# Fitting a nanobody to a GntR family regulator

Our starting design is a nanobody that lays one of its framework faces and its CDR3 loop against a GntR family transcriptional regulator from Bacillota. All structures here are computed, and every effect on binding is a prediction drawn from them, with nothing measured.

Target: MEILISYQSKDPIYIQIVSQIKKLVLDGKLKHGDSIPAMRSLAKDLNVSVITVQKAYEILRDEGFLNTVVGKGTFVEMPEMHDLKINQKANLITKIDETIKFAYINGFNSDEFLDLVNLQVKLFDDMRKEK

Starting nanobody: EVQLVESGGGLVQPGGSLRLSCAASGFTFSKYDMAWFRQAPGKEREFVAESIGGDSINYGASVVGRFTMSRDDSKNTVYLQMNSLRAEDTAVYYCAAYRVIGDDGLELYWGQGTLVTVSS

In silico complex, binder last:
């Protein structure tokens, strides 16, 4: 398992770990049921604190990408499409909140924002159908 | 009651040195791993150094070669010797004590922090 830590990135180290493990799972490089290194082992390999790795593993478990079996360790889990969608809902809400804040700061009201959202969804859907 | 009390912070010029101490009480010190973290204004807490079981010490990439962590179990104290200090080392420095519980759990305590200011 290859994880590359950037100290030049704006993302916290634990976010970098979360993002890269999720990518490995979604790309199929980590498969359902694969064993994940113990927190101490990964912390040593990455030259980061166990505290940082634990935070990353906790997030990955909460999002359904890891499962811990008492006495056996931590394993890759590939949630069903429905469960994956549920786990990503909070992330989507956060992105929507950021976009709403940008719109209001720049003088768009709620009706104007919703009209833009509807238009952009329709345009995006139309582009997909043409291909 | 678990307490971690950092001391030794202060104002220092670039290129200077400081030694931080963290006195621990309220738990069996030898059963816990110890770490130093720091937090600059407007940034997330950043890993500085970690003493695992008294056998090995890991350093953050930004401080390796300049900072030295040590642990004295007889005094329930960890130290951070900071040399060749730079302006970017300015932060509140936090001591942490933790124990891994099972495969994925952590019992974790933080100190109140001590301010280090590196300014010309």

Numbering runs sequentially along each chain. The nanobody's Phe37, Tyr98, Leu106 and Leu108 gather around the target's helical Ile51, while its Glu50 hydrogen bonds to the target's Ser49 and Val50 backbone. Farther out, the nanobody's Asp33 and Asp104 form salt bridges with the target's Arg40 and Arg61, respectively. Substitutions are always in the nanobody, and each mutant is compared with the parent, the best design so far.

1. Which way does affinity shift with glutamate 50 to threonine, tyrosine 98 to isoleucine and glycine 105 to tryptophan? In the parent, Glu50 bonds to the target's Ser49 and Val50, Tyr98 rests on its Val50 and Ile51, and Gly105 grazes its Met39. Predicted affinity drops sharply, and no reliable binding arrangement emerges. Lost hydrogen bonds or added bulk could be responsible, but this mutant cannot separate them.

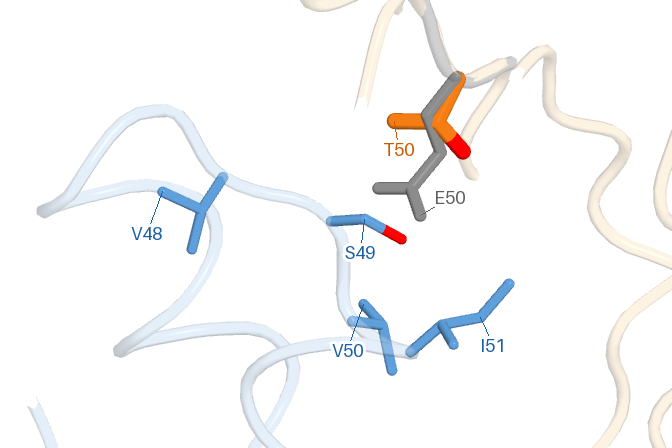
Glutamate 50 to threonine, overlaid on the parent's pose near target residues Val48 to Ile51, with the old side chain gray, the new one orange and the target blue. Here and below, any dashes link polar atoms that lie close in one sampled model; some don't hold up in repeat predictions, and the text doesn't count them.

2. Leu106 in CDR3 lies against the target's Ile51 and Gln54. Does leucine 106 to phenylalanine reinforce the interaction? No, predicted binding stays about the same, so leucine remains. The ring keeps both contacts and reaches the target's Met39, but the nanobody's Asp103 slips off the target's Gly73. Gain and loss may cancel.

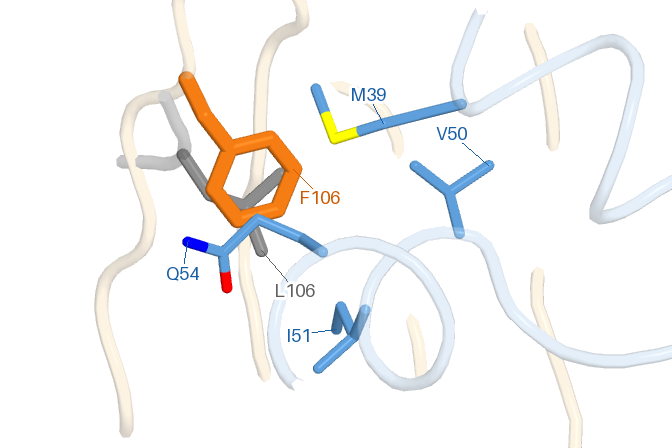
Leucine 106 to phenylalanine beside the target's Met39, Val50, Ile51 and Gln54.

3. Tyr98 covers the target's Val50 and Ile51. Does binding get better or worse with tyrosine 98 to glutamate? Neither, by prediction, and the parent stands. Glutamate touches only Ile51. Elsewhere, CDR2 gains contacts with the target's Arg40, Ala43 and Lys44, while the nanobody's Glu50 loses its hydrogen bond to Ser49 and its Glu44 leaves the target's Pro12. The aromatic ring appears dispensable.

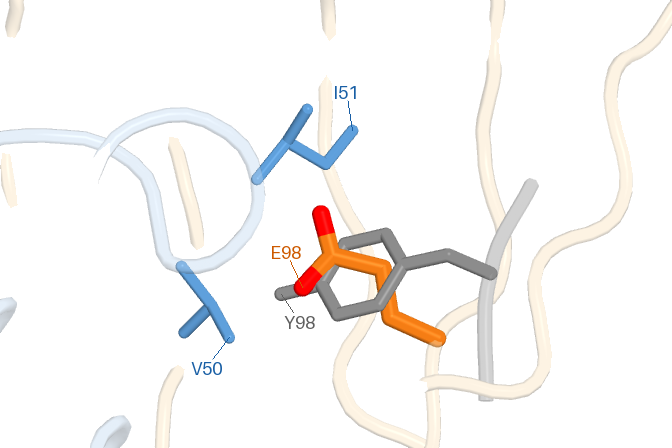
Tyrosine 98 to glutamate next to the target's Val50 and Ile51.

4. Do alanine 35 to tyrosine, isoleucine 52 to threonine and leucine 106 to tyrosine make a better, worse or equivalent binder? Ala35 and Ile52 only brush the target's Ile51 and Arg40, respectively, while Leu106 sits against its Ile51 and Gln54. The predicted binder is much worse, with no dependable placement. New tyrosines could crowd Ile51, though no one substitution can be blamed.

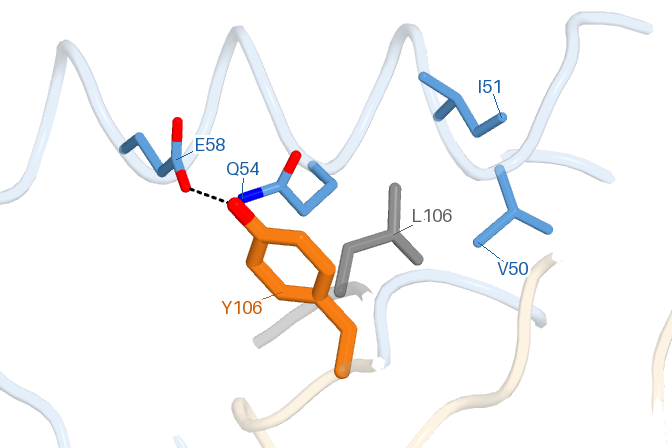
Leucine 106 to tyrosine with the target's Val50, Ile51, Gln54 and Glu58.

5. Ala96, at the base of CDR3, just reaches the target's Ile51. Where does alanine 96 to tryptophan move affinity? Steeply downward, by prediction, and the complex becomes uncertain. A light contact need not mean spare room: the large indole probably cannot fit among the side chains already surrounding Ile51.

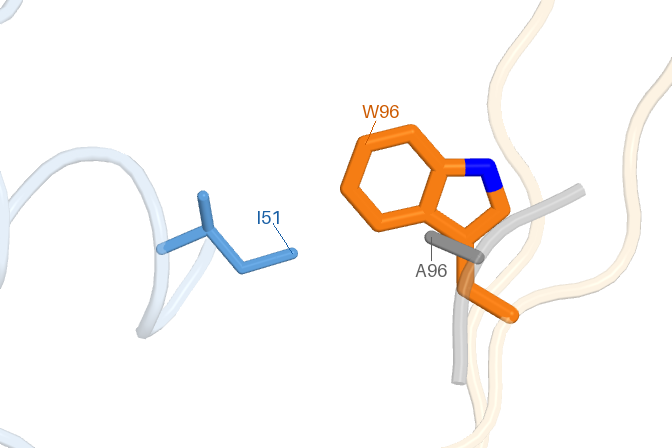
Alanine 96 to tryptophan near the target's Ile51.

6. Does alanine 96 to leucine strengthen the interaction at that same glancing contact with the target's Ile51? No, predicted binding weakens, though less than with tryptophan, and again there is no trustworthy pose. Leucine suits a hydrophobic neighbor chemically, so size is the likelier problem. Alanine stays.

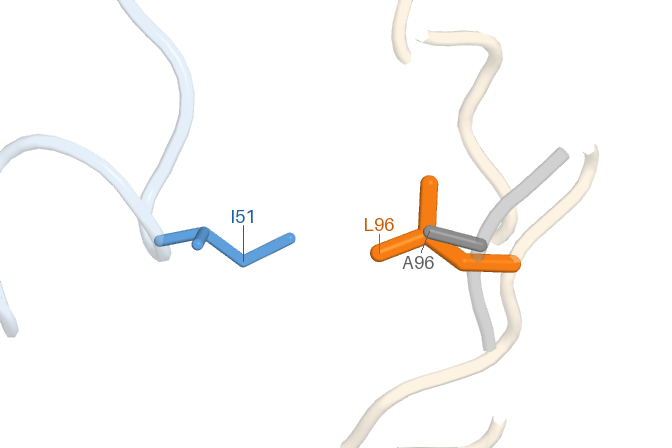
Alanine 96 to leucine near the target's Ile51.

7. Glu50 in CDR2 hydrogen bonds to the target's Ser49 and Val50 backbone. Is binding better or worse with glutamate 50 to isoleucine alone? It is predicted to be far worse, without a settled pose. An isoleucine side chain cannot accept hydrogen bonds and may leave these polar groups buried without a partner. The earlier threonine, though polar, may have been too short to reach them.

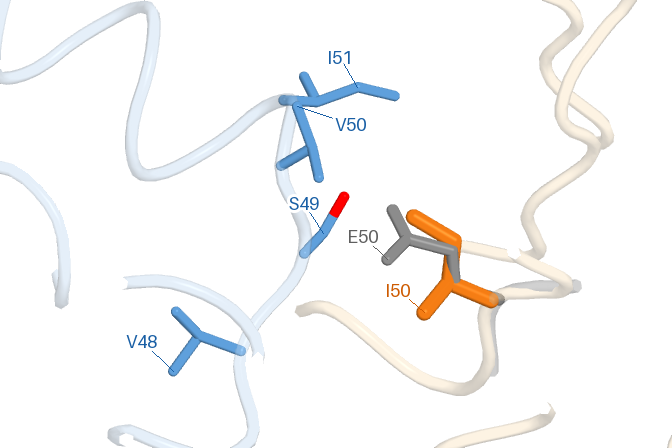
Glutamate 50 to isoleucine, overlaid on the parent's pose at the target's Val48, Ser49, Val50 and Ile51.

8. How does tyrosine 98 to proline rate, replacing the ring that rests on the target's Val50 and Ile51? It gives a better predicted binder and becomes the parent. Proline keeps both contacts, and the nanobody's Asn58 now touches the target's Asn47 and bonds to the backbone of its Ala43 and Val48. Since glutamate was neutral here, shedding the aromatic ring seems insufficient. Proline may also steady CDR3 while preserving the nonpolar contact.

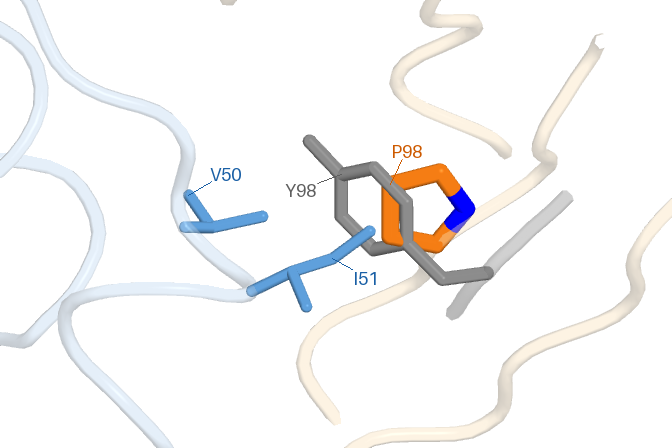
Tyrosine 98 to proline against the target's Val50 and Ile51.

9. What happens to affinity with aspartate 33 to proline, asparagine 58 to tryptophan and aspartate 103 to glycine? Asp33 pairs with the target's Arg40, Asn58 bonds to its Ala43 and Val48 backbone, and Asp103 now bonds to its Gly71 backbone and touches its Gly73. Expected affinity falls a long way, and no convincing pose appears. Losing the salt bridge is one plausible cause, but added bulk or altered loop flexibility could also matter.

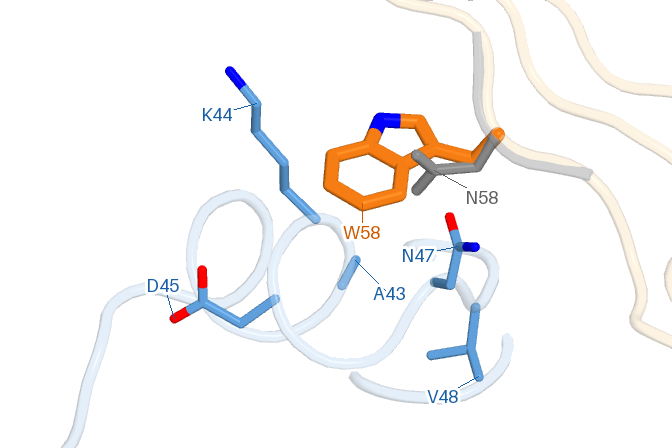
Asparagine 58 to tryptophan, overlaid on the parent's pose by the target's Ala43, Lys44, Asp45, Asn47 and Val48.

10. Do serine 56 to glutamine, aspartate 103 to asparagine and aspartate 104 to asparagine reinforce the interaction? Ser56 skims the target's Lys44, Asp103 meets its Gly71 and Gly73, and Asp104 pairs with its Arg61 and touches its Thr68. No, predicted binding is badly undermined, leaving the placement unclear. Asparagine keeps aspartate's shape but lacks its charge, so the missing Arg61 salt bridge is a reasonable suspect, though it is not tested alone.

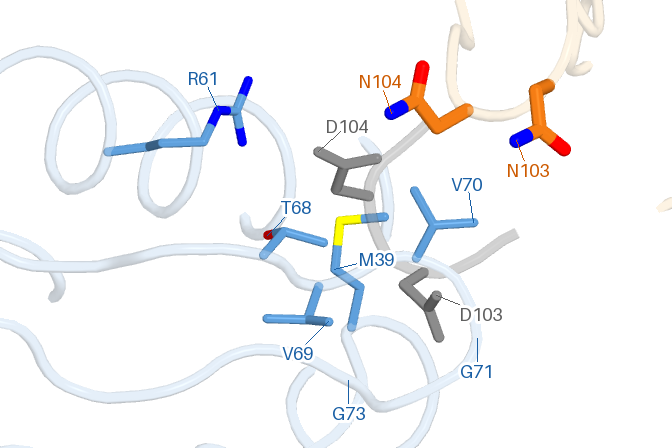
Aspartates 103 and 104 to asparagine, overlaid on the parent's pose near the target's Arg61, Thr68, Gly71 and Gly73.

11. Is binding better or worse with lysine 31 to aspartate, glycine 102 to alanine and aspartate 103 to proline? Lys31 and Gly102 have no stable target contacts, while Asp103 meets the target's Gly71 and Gly73. Predicted binding is better, and all three carry forward. Pro103 lies against the target's Thr68 and Gly73, Ala102 grazes its Met39, and Asp31 still has no steady partner. The nanobody's Asp104 regains hydrogen bonds to the target's Gln54 and Thr68, and its Leu106 reaches Met39. A stiffer CDR3 could explain this, but the credit belongs to the set.

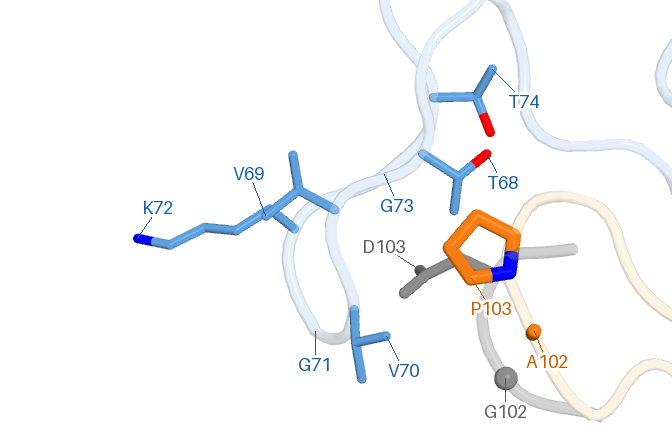
Aspartate 103 to proline and glycine 102 to alanine along target residues Thr68 to Thr74.

12. Asn58 bonds to the backbone of the target's Ala43 and Val48 and touches its Asn47. Does asparagine 58 to isoleucine give a better, worse or equivalent binder? The prediction is a better one, and it becomes the parent. Isoleucine keeps only the Asn47 contact, so the contacts do not explain the gain. Perhaps the hydrogen bonds did little to repay the cost of stripping water from asparagine.

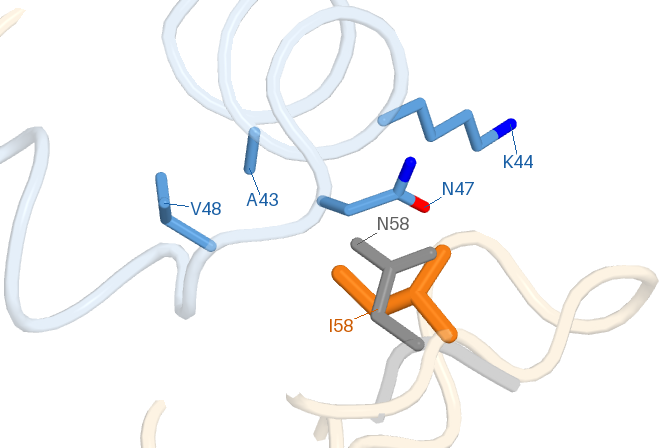
Asparagine 58 to isoleucine near the target's Ala43, Lys44, Asn47 and Val48.

13. Leu106 now nestles among the target's Met39, Val50, Ile51 and Gln54. In which direction does leucine 106 to histidine push affinity? Strongly downward in the prediction, with no credible pose. Phenylalanine was tolerated in an earlier parent, so histidine's polarity in this largely greasy patch is a likelier problem than its ring.

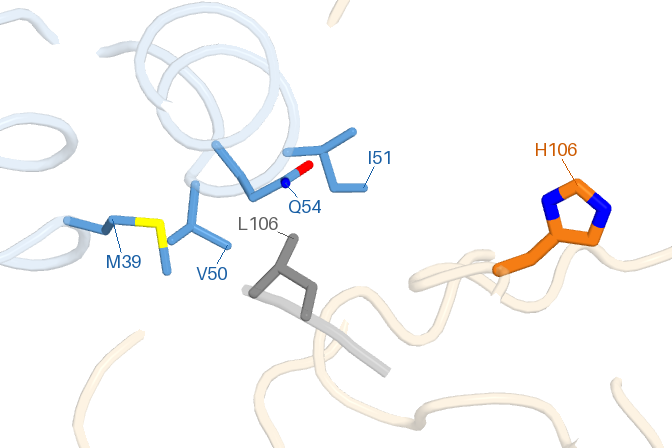
Leucine 106 to histidine, overlaid on the parent's pose among the target's Met39, Val50, Ile51 and Gln54.

14. Gly105 lightly touches the target's Met39 and Gln54. Is the interaction strengthened by glycine 105 to valine? No, it is predicted to weaken greatly. Valine only grazes Met39, and the nanobody shifts. It picks up contacts with the target's Tyr14, Val48 and Val70, but its Phe37, Phe47 and Glu50 lose their packing against Ser49, Val48 and Val50, respectively. The loop may need glycine's small size or backbone freedom, which would also fit the earlier mutant carrying tryptophan here.

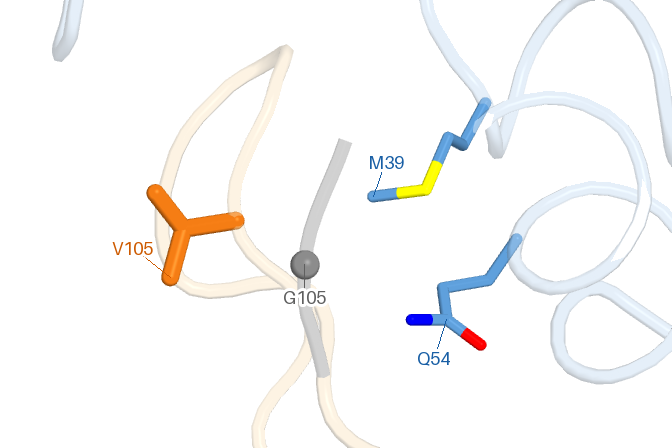
Glycine 105 to valine beside the target's Met39 and Gln54.

15. Ile52 in CDR2 now leans on the target's Arg40 and Lys44. Does binding improve or worsen with isoleucine 52 to tryptophan? The computed result is much worse, so isoleucine stays. Tryptophan trades Arg40 for Ala43 while keeping Lys44. The nanobody's Ile58 reaches the target's Val48, but its Phe47, Glu50 and Pro103 lose packing against Val48, Val50 and Thr68, respectively. The bulky ring may pry the surfaces apart.

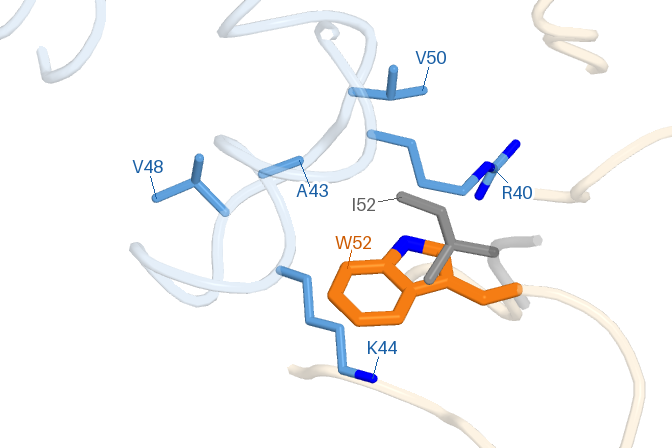
Isoleucine 52 to tryptophan with the target's Arg40, Ala43, Lys44, Val48 and Val50.

The best design overall is mutant 12, which carries Asp31, Ile58, Pro98, Ala102 and Pro103. It is predicted to bind far better than the starting nanobody, with a confidently modelled interface.

Final nanobody: EVQLVESGGGLVQPGGSLRLSCAASGFTFSDYDMAWFRQAPGKEREFVAESIGGDSIIYGASVVGRFTMSRDDSKNTVYLQMNSLRAEDTAVYYCAAPRVIAPDGLELYWGQGTLVTVSS

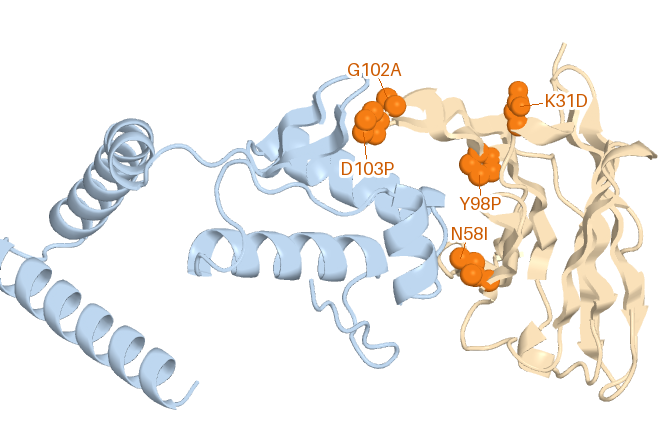
The whole final complex, with the target pale blue, the nanobody pale orange and the side chains that differ from the start as orange spheres.

For this target, the predictions favor a snug nonpolar cover over its Val48 to Ile51 stretch and Met39, supplied by the nanobody's Phe37, Phe47, Pro98, Val100, Leu106, Leu108 and Trp110. Within that cover, they favor keeping Glu50 to hydrogen bond with the target's Ser49 and Val50 backbone. Around it, the nanobody's Asp33, Asp55 and Asp104 meet the target's Arg40, Lys44 and Arg61, respectively, although no single substitution tests those salt bridges.

The predictions also favor isoleucine at nanobody positions 52 and 58, proline at 98, and Pro103 in the company of Ala102 and Asp31. They argue against enlarging Ala96 or Gly105, putting tryptophan at 52, making position 50 nonpolar, or placing polar histidine at 106.